# Gripping a Surface That Is Both Greasy and Charged

How do you hold a surface that offers oily patches and positive charges side by side? A greasy side chain suits the first and may waste the second. An acidic one suits the second, but pays to give up water if it is buried against the first. That is the problem posed by our target, a phage ABA sandwich domain-containing protein, and our binder is an antibody Fv, with a heavy chain (VH) and a light chain (VL).

Target: MTEELVTLEIAKLLKEKGFNEYCENVIDDNGVLRKTLYRTNNYLPKVCYSRPTQTIVAKWLRETKNVHICIYNNACGYGYEISKADNGTHISNDLKDGPNNGGVWDTYEEALEAGIKEALSLLS

Starting binder: VH: EVQLVESGGGLVQPGGSLRLSCAASGFTLRDYEMHWVRQAPGKGLEWVASIVARYGSTYYADSVKGRFTISADTSKNTAYLQMNSLRAEDTAVYYCARDFVDGETRSGGAFFYWGQGTLVTVSS VL: DIQMTQSPSSLSASVGDRVTITCRASQDIYDDLAWYQQKPGKAPKLLIYSADTLKSGVPSRFSGSRSGTDFTLTISSLQPEDFATYYCQQAFWEDPEVTFGQGTKVEIK

The predicted pose of the binder on its target:
């Protein structure tokens, strides 16, 4: 059993938002997969991006950005809610088109990827 | 204000040993990668060794593996190159260098700062 | 090992000339290439990193470019102080080894 790595889209956004934790997996603009012994985003070529697991990104958001992502499930699928990690205050969720339009992803990992994308967009 | 000062060079017989020092100032050595690069008289630059001071990871050129040891003493803000089993072909000016500038999003592994060099002569 | 093939090994030029020096990497190194200037008796000085990014304080007559595994340093209008030897360097990110080109000696006529 292996943990899900972020997509290229999210890896790019992570680098743009200052993610600089070491991870061994790297992806380039063409989707080519590479590994590094110790380079973080600040040391990688412009067109290469650290590709962490979703779990590490969620941890980084909680610990360094005060952002928590909660994944919920219902009869339609998986969805997300974003809150402040320190007190649970609501920030955002996937209910953009109304209260009955959440839970649109088939897997936990798809919903988490979408939640990470929104959480990163909320960072200044 | 970043300065690197090498010392410890000199004349030594083949098979002998010598320890080079690179005293760093203007930055905290623990936060950077440190390198040794040498240049034989009239020749080009040759990388010798690197240390990732935070993790203690060390890397060596094939020409010096098993004979040279790079180390760092973060309490003295100093890097070292212990050279054993010296040969005539080790005769060179030895430079220490640092590989990136604080605040850069990406250095590409370039050596931004160099010391003045210290001459090692291996001759009978 | 990544090999860097630098050319020419030397050149002579006049003040005001456009000078071009090339390096070819033996495999894809992305933009992980630096250019250095070294004057006799002195340590190397970084000019360009990440293939095309000019280090702060370096004159704008210096520029770098990349096409695949071919890298170019250009001096747009050579000055008397540009007499030196120039080196390219591949920057390690997958392999711990660092490799320099053989050097190009630029002589002022």
């Amino acid at each position: 059993m292996t943990e899900e790595l972020v997509t290229l889209e999210i890896a790019k956004l992570l680098k743009e938002k200052g993610f600089n934790e070491y991870c061994e997996n790297v992806i380039d603009d063409n989707g080519v997969l590479r590994k590094t012994l110790y380079r973080t985003n600040n040391y990688l070529p412009k067109v290469c991006y650290s590709r962490p697991t979703q779990t590490i990104v969620a941890k980084w958001l909680r610990e360094t950005k005060n952002v928590h992502i909660c994944i919920y499930n219902n009869a339609c699928g998986y969805g997300y809610e974003i809150s402040k990690a320190d007190n649970g205050t609501h920030i955002s969720n996937d209910l953009k088109d109304g209260p009955n339009n959440g839970g649109v992803w088939d897997t936990y990992e798809e919903a988490l990827e979408a939640g990470i994308k929104e959480a990163l967009s909320l960072l200044s | 204000e970043v300065q690197l000062v090498e010392s410890g060079g000199g004349l030594v017989q083949p098979g002998g040993s010598l320890r080079l020092s690179c005293a760093a100032s203007g930055f905290t050595l623990r936060d950077y990668e440190m390198h040794w690069v040498r240049q034989a008289p009239g020749k080009g630059l040759e990388w010798v060794a690197s240390i990732v001071a935070r993790y203690g990871s060390t890397y060596y050129a094939d020409s010096v593996k098993g004979r040279f040891t790079i180390s760092a003493d973060t309490s003295k803000n100093t890097a070292y190159l212990q050279m054993n089993s010296l040969r005539a072909e080790d005769t060179a000016v030895y430079y220490c260098a640092r590989d990136f500038v604080d605040g850069e999003t990406r250095s590409g592994g370039a050596f931004f700062y160099w010391g003045q060099g210290t001459l090692v002569t291996v001759s009978s | 090992d990544i090999q860097m093939t630098q050319s020419p090994s030397s050149l002579s030029a006049s003040v005001g000339d456009r000078v071009t020096i090339t390096c070819r990497a033996s495999q894809d190194i992305y933009d992980d290439l630096a250019w250095y200037q070294q004057k006799p008796g002195k340590a190397p000085k970084l000019l360009i990193y990440s293939a095309d990014t000019l280090k702060s304080g370096v004159p704008s007559r210096f520029s770098g470019s990349r096409s695949g595994t071919d890298f170019t340093l250009t001096i747009s209008s050579l000055q008397p102080e540009d007499f030196a030897t120039y080196y390219c360097q591949q920057a390690f990110w997958e392999d711990p080894e660092v490799t320099f080109g053989q050097g190009t000696k630029v002589e002022i006529k």

Residues are numbered sequentially along each chain, not by an antibody scheme. On the target, V26, V32, L37, L44, P45 and V47 supply the grease, R34, K35 and R39 the positive charge, D28 a negative one, and Y38 and Y43 aromatic rings. Nothing here was measured in a laboratory: the structures are computed, and each effect is called from a structure prediction model's own rating of the interface. Each mutant is compared with the incumbent, the best design so far, and a substitution is carried forward only if its mutant takes that place.

## VL W93→F

W93 sits in CDR-L3 and packs against the target's V26, R34, R39, L44, P45 and C48. If we swap in phenylalanine, a smaller aromatic, does the binder hold onto the target any differently?

Yes, it is predicted to hold on far better, and F93 enters the incumbent. The new ring keeps all six neighbors, and the residue's backbone gains a hydrogen bond to the target's T36. A salt bridge from VL D52 to the target's K46 disappears. Perhaps the smaller ring simply fits this crowded spot better.

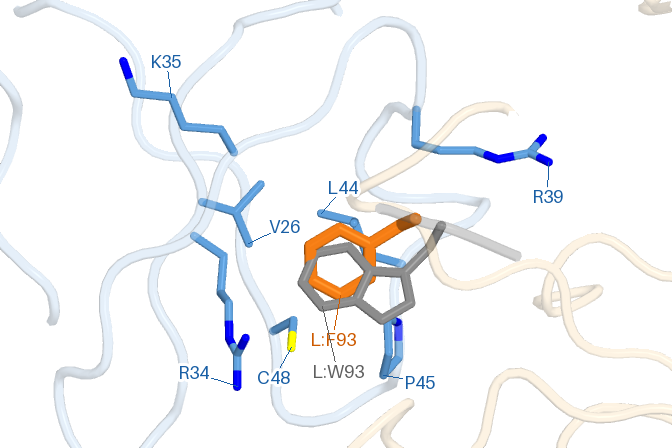
VL W93→F with target residues V26, R34, K35, R39, L44, P45 and C48; the old side chain is gray, the new one orange and the target blue. Dashes in these pictures mark polar contacts in a single prediction; the discussion ignores those that don't recur across predictions.

## VH R106→W

R106, in CDR-H3, packs on the target's L44 and P45, and its side chain hydrogen-bonds to the backbone of L44. Suppose tryptophan takes its place: does binding to the target go down?

Yes, the model expects it to go down, so R106 stays. W106 packs instead on the target's Y38, R39 and Y43. Tryptophan has plenty of surface but no positive charge, and the lost hydrogen bond to L44 may be part of the cost.

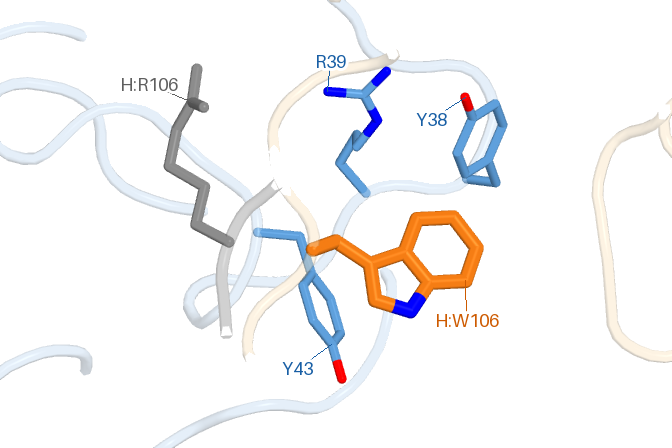
VH R106→W, with the old binder laid onto the new pose, and target residues Y38, R39 and Y43.

## VH E104→S / VL S50→Y

Now two substitutions at once. E104 is in CDR-H3 and S50 in CDR-L2, and neither has a steady contact with the target. In the computational model, does the pair tighten or loosen the complex?

It loosens the complex, and neither change is kept. S104 still touches nothing steadily, while the side chain of Y50 gains a hydrogen bond to the backbone of the target's L44. The contacts don't explain the loss, and the pair doesn't tell us which member causes it. A new hydrogen bond is no guarantee of a better interface.

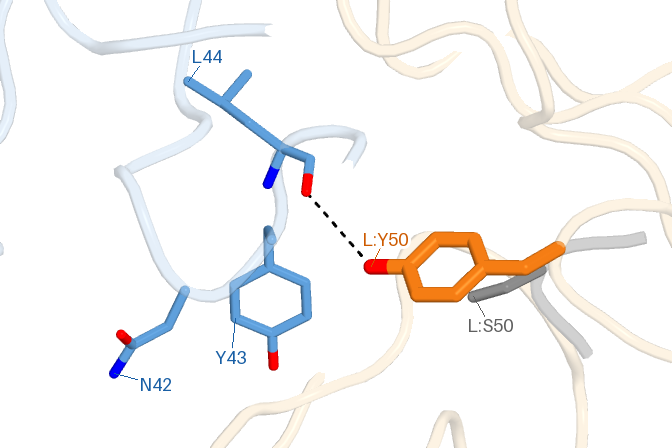
VL S50→Y with target residues N42, Y43 and L44.

## VL D32→E / VL F93→Y

D32, in CDR-L1, packs on the target's P45. F93 holds the six-residue patch we met first, plus its backbone hydrogen bond to T36. True or false: lengthening the acid and adding a hydroxyl to the ring makes a weaker binder?

True, and by a wide margin in the prediction; the incumbent stands. E32 gains a salt bridge with the target's R39, and Y93 still packs on the whole patch and on T36, but the backbone hydrogen bond is gone. The hydroxyl may sit badly among greasy neighbors, though two substitutions made together cannot prove it.

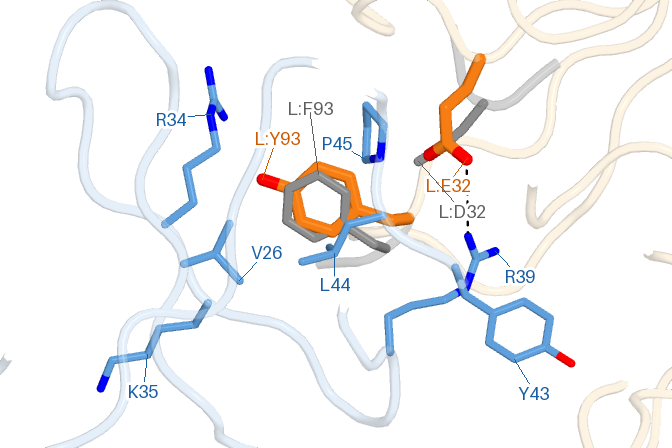
VL F93→Y and D32→E with target residues V26, R34, K35, R39, Y43, L44 and P45.

## VL T53→D

T53, in CDR-L2, has no steady contact with the target. Does an aspartate here improve complementarity at the interface?

No, predicted binding is about unchanged, and T53 remains. D53 does form a salt bridge with the target's K46, just as opposite charges should. Perhaps the bridge is worth little because it must be paid for by stripping water from both charges.

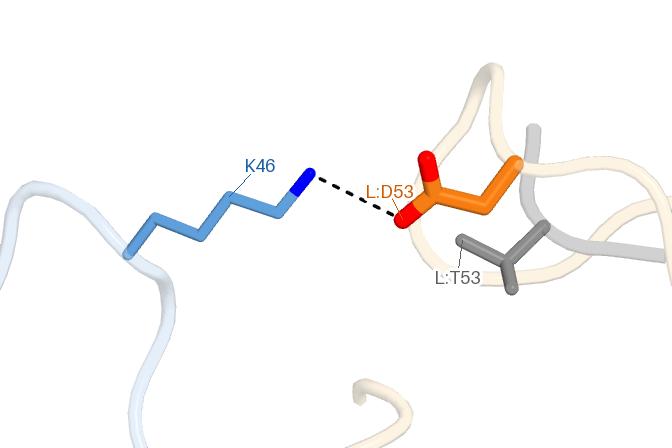
VL T53→D with target residue K46.

## VL D32→E

Here is half of an earlier pair, alone. D32 packs on the target's P45. If glutamate replaces it, does the binder hold on any differently?

Not really; the prediction is about the same, and D32 stays. E32 also packs on P45, without the salt bridge to R39 seen in the double mutant. The acid is one carbon longer but keeps its charge, which may be why so little changes. It also throws suspicion for the earlier large loss onto F93→Y.

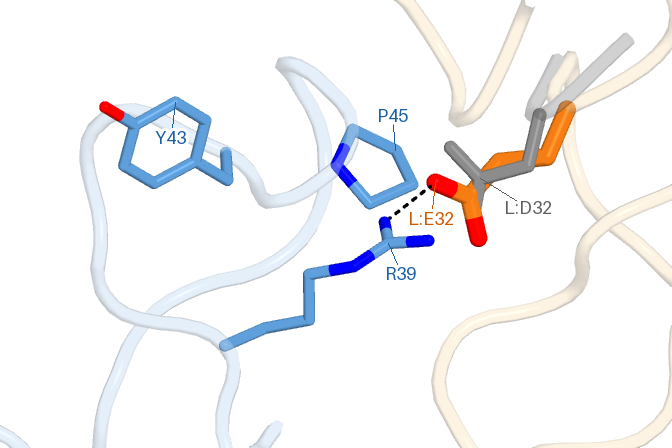
VL D32→E with target residues R39, Y43 and P45.

## VL F92→L

F92, next to F93 in CDR-L3, makes only slight contact with the target's R34. Put leucine there: does binding fall?

Yes, it is predicted to fall, and F92 is kept. L92 has no steady contact, though VH R106 now packs on the target's K46. Leucine is greasy too, but it has no aromatic ring to set beside a positive charge, and that may be what is missed.

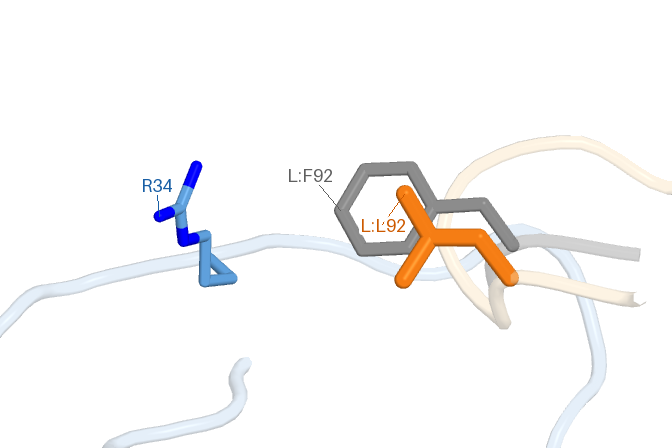
VL F92→L with target residue R34.

## VH Y59→M / VH D99→T

Y59, in CDR-H2, packs on the target's Y38. D99, in CDR-H3, packs on Y43 and hydrogen-bonds to it. With methionine and threonine in their places, does the modelled complex tighten or loosen?

Neither; it is rated about the same, and both old residues stay. M59 still packs on Y38, while T99 only grazes Y43. On the light chain, the A91 backbone hydrogen-bonds to the target's R39, F92 packs on R34, and the E94 side chain hydrogen-bonds to the backbone of K35, but P96 leaves Y38. Gains and losses may cancel.

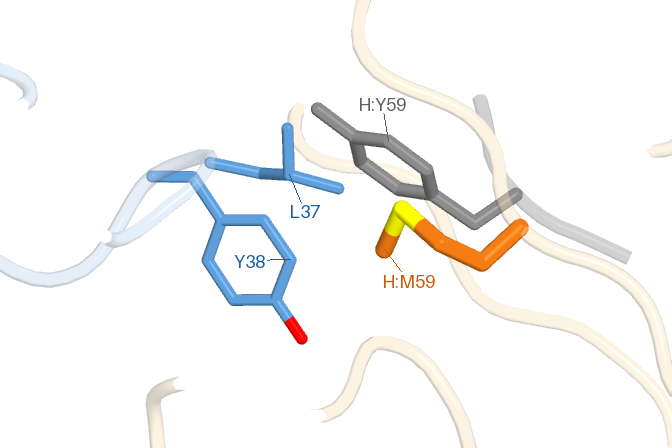
VH Y59→M with target residues L37 and Y38.

## VH G109→N

G109, in CDR-H3, lightly touches the target's R39. True or false: asparagine here makes the binder weaker?

False; predicted binding barely shifts, and the glycine stays. N109 hydrogen-bonds to R39, but VL D32 no longer packs on P45. One polar contact gained may be offset by the packing lost.

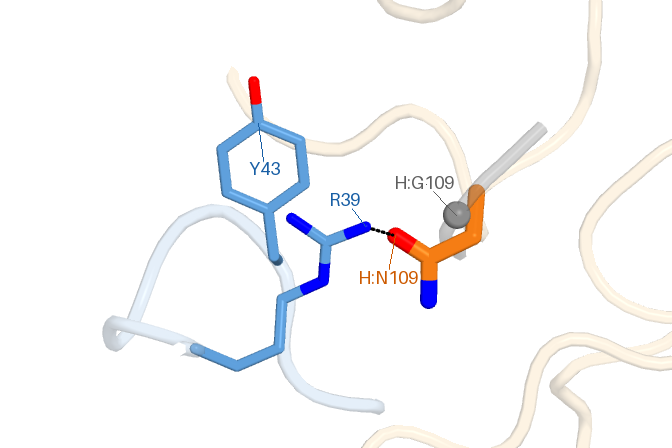
VH G109→N with target residues R39 and Y43.

## VL P96→M

P96, in CDR-L3, packs on the target's Y38. Does the longer, more flexible methionine improve complementarity?

No, binding is predicted to worsen, and P96 stays. M96 packs on Y38 too, so the contacts do not explain the drop. One possibility is that proline's rigidity helps to hold the loop in shape.

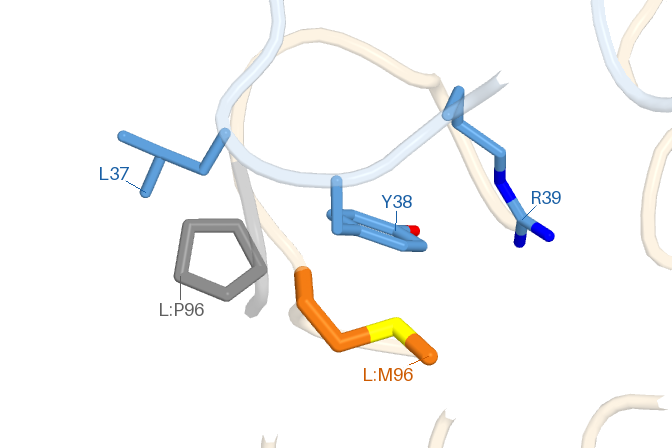
VL P96→M with target residues L37, Y38 and R39.

## VH E104→S / VL A91→N

E104→S returns with a new partner, A91→N in CDR-L3. Neither old residue has a steady contact with the target. Does this mutant hold on any differently?

Yes, it is predicted to hold on better, and both substitutions join the incumbent. S104 remains without contact, and N91 only brushes the target's R39. Elsewhere, F92 packs on R34 and the E94 side chain hydrogen-bonds to the backbone of K35, while D32 leaves P45 and P96 leaves Y38. Are those two gains the reason? They also appeared in the Y59→M/D99→T mutant, which was no better, so the contacts leave the improvement largely unexplained, and the credit belongs to the pair.

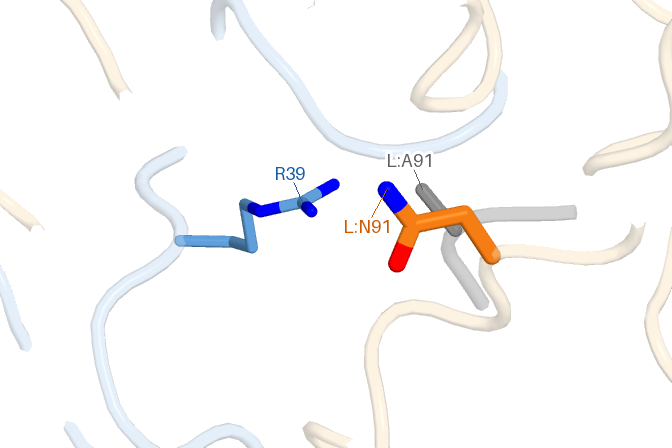
VL A91→N with target residue R39.

## VL F93→Y

The hydroxyl comes back, this time alone. F93 still packs on the target's V26, R34, R39, L44, P45 and C48, with its backbone hydrogen-bonded to T36. Does binding go down with tyrosine?

Yes, far down in the prediction, and F93 stays. Y93 keeps V26, L44, P45, C48 and the backbone hydrogen bond, but no longer packs on R34 or R39. VL D28 also loses its salt bridge with R34, though N91 gains a hydrogen bond to R39. With the substitution isolated, the likeliest reading is that a polar group is unwelcome in this mostly greasy setting.

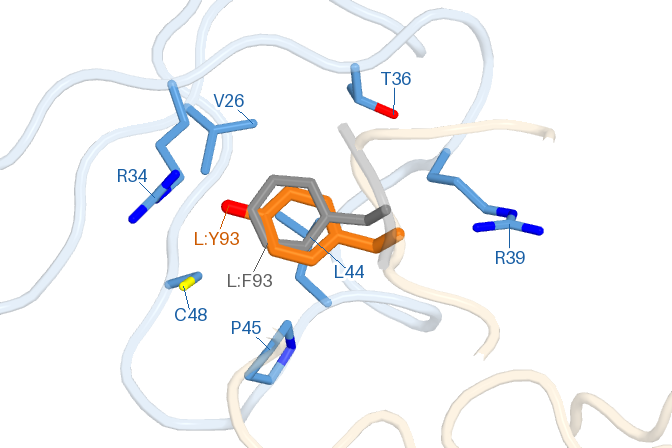
VL F93→Y with target residues V26, R34, T36, R39, L44, P45 and C48.

## VH F100→Y

F100, in CDR-H3, just grazes the target's Y43. Does a hydroxyl here tighten the modelled complex or loosen it?

Neither; the rating is about the same, and F100 stays. Y100 has no steady contact. Where the old ring did so little, there was probably little to lose.

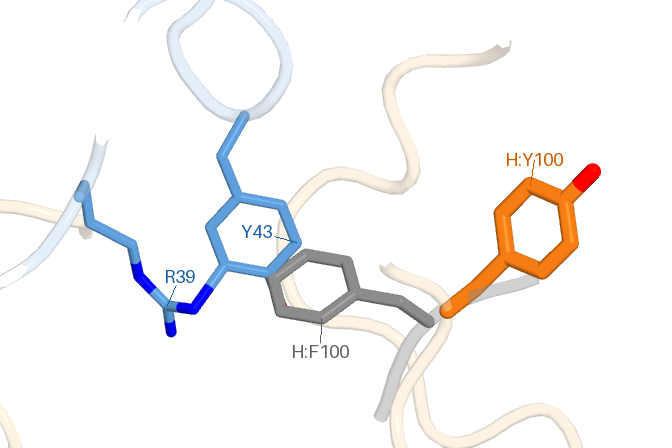
VH F100→Y with target residues R39 and Y43.

## VL D31→G

D31, in CDR-L1, lightly touches the target's P45. True or false: trimming it to glycine weakens the binder?

True, it is predicted to be weaker, and D31 stays. G31 touches nothing steadily, although N91 gains a hydrogen bond to R39. So slight a contact hardly accounts for the loss; removing a negative charge near a positively charged surface may matter more.

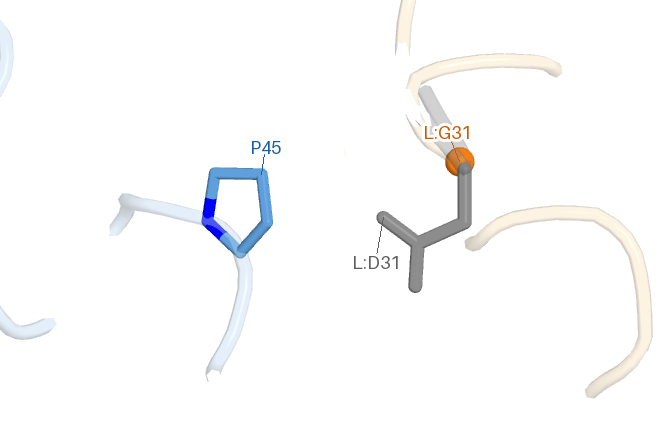
VL D31→G with target residue P45.

## VH T105→S / VL Y30→R

T105, in CDR-H3, barely meets the target's N42. Y30, in CDR-L1, does much more: it hydrogen-bonds to D28 and R34 and packs on D28, P45, V47 and C48. Do serine and arginine improve the fit?

No, binding is predicted to worsen greatly, and both old residues stay. The model cannot place either new side chain with confidence. Arginine gives up the aromatic ring and brings a positive charge close to the target's own R34, a plausible cause, though the pair was never separated.

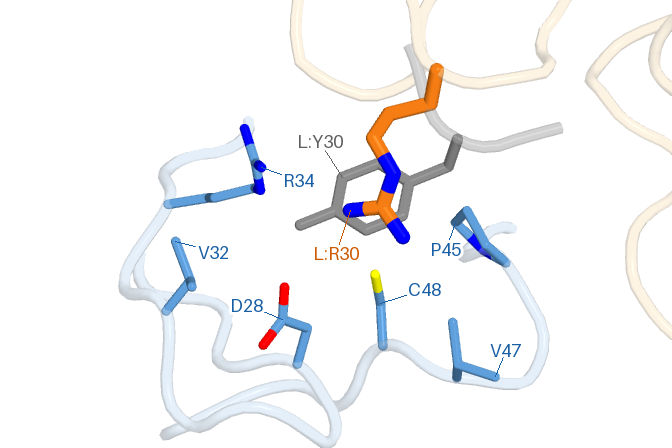
VL Y30→R with target residues D28, V32, R34, P45, V47 and C48.

## VH G109→D / VL P96→Y

G109 again brushes the target's R39, and P96 now packs on L37. With aspartate and tyrosine there, does the binder hold on differently?

Yes, it is predicted to lose hold, and neither change is kept. D109 only brushes R39, and Y96 packs on Y38 instead of L37. VH E33 trades its salt bridge with R39 for a hydrogen bond to Y38, S107 packs on Y43, and the G108 backbone hydrogen-bonds to R39. The lost salt bridge may outweigh these additions, but the blame cannot be divided.

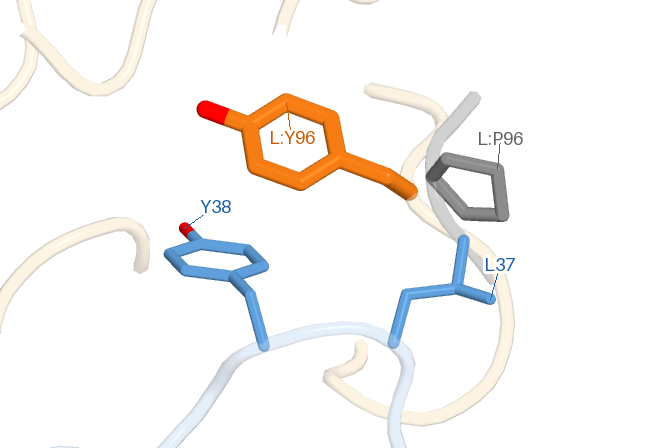
VL P96→Y with target residues L37 and Y38.

## VH F100→R / VL D32→Y

F100 grazes the target's Y43, and D32 grazes P45. Make the first arginine and the second tyrosine: does binding drop?

Yes, and steeply, by the model's estimate; the incumbent is unchanged. R100 still only grazes Y43. Y32 packs on L44 and P45, its side chain hydrogen-bonds to the backbone of Y43, and N91 gains a hydrogen bond to R39. More contacts, yet a poorer rating. Together the substitutions remove a negative charge and add a positive one, a poor trade against a positively charged surface, though we cannot say which one costs more.

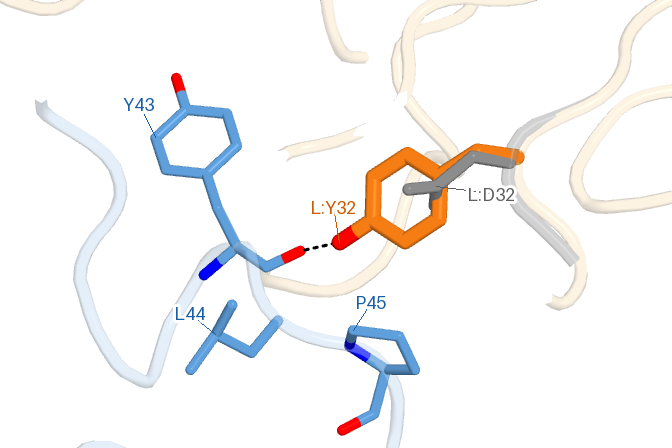
VL D32→Y with target residues Y43, L44 and P45.

## What does this target want?

The best design carries VL W93→F, VH E104→S and VL A91→N, and is predicted to bind far better than the starting one.

Final binder: VH: EVQLVESGGGLVQPGGSLRLSCAASGFTLRDYEMHWVRQAPGKGLEWVASIVARYGSTYYADSVKGRFTISADTSKNTAYLQMNSLRAEDTAVYYCARDFVDGSTRSGGAFFYWGQGTLVTVSS VL: DIQMTQSPSSLSASVGDRVTITCRASQDIYDDLAWYQQKPGKAPKLLIYSADTLKSGVPSRFSGSRSGTDFTLTISSLQPEDFATYYCQQNFFEDPEVTFGQGTKVEIK

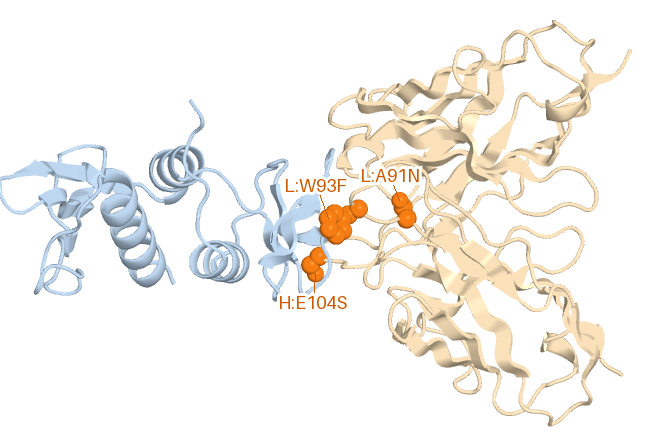
The whole final complex, with the target pale blue, the binder pale orange and the side chains that differ from the start as orange spheres.

What do the predictions favor? Above all, a phenylalanine at VL 93, packed among V26, R34, R39, L44, P45 and C48 of the target. Tryptophan is rated well below it, and tyrosine fares badly both times it appears. The position asks for an aromatic of moderate size without a polar group.

Around it, CDR-L3 does best with F92 beside R34, where leucine costs binding, and with P96 against L37, where methionine does too. E94 pairs its negative charge with R34. In CDR-L1, Y30 reaches both D28 and R34, and arginine there is best avoided, with the caution that it was tried only alongside another change. Acids at VL 31 and 32 also look worth keeping: glutamate serves as well as aspartate at 32, while the glycine at 31 and the tyrosine-containing pair did worse.

On the heavy chain, E33 faces R39 with a matching charge, V52 and Y59 pack on Y38, and R106 is preferred over tryptophan. F100 tolerates tyrosine, and G109 tolerates asparagine. Serine at VH 104 and asparagine at VL 91 are favored as a pair, their separate shares unknown.

And what should we avoid? Polar groups in the greasy patch, extra positive charge facing the arginines, and the habit of counting contacts. A salt bridge to K46 brought no predicted gain, and several mutants added hydrogen bonds yet were rated worse. On this surface, the predictions favor fit and matching charge over the sheer number of interactions.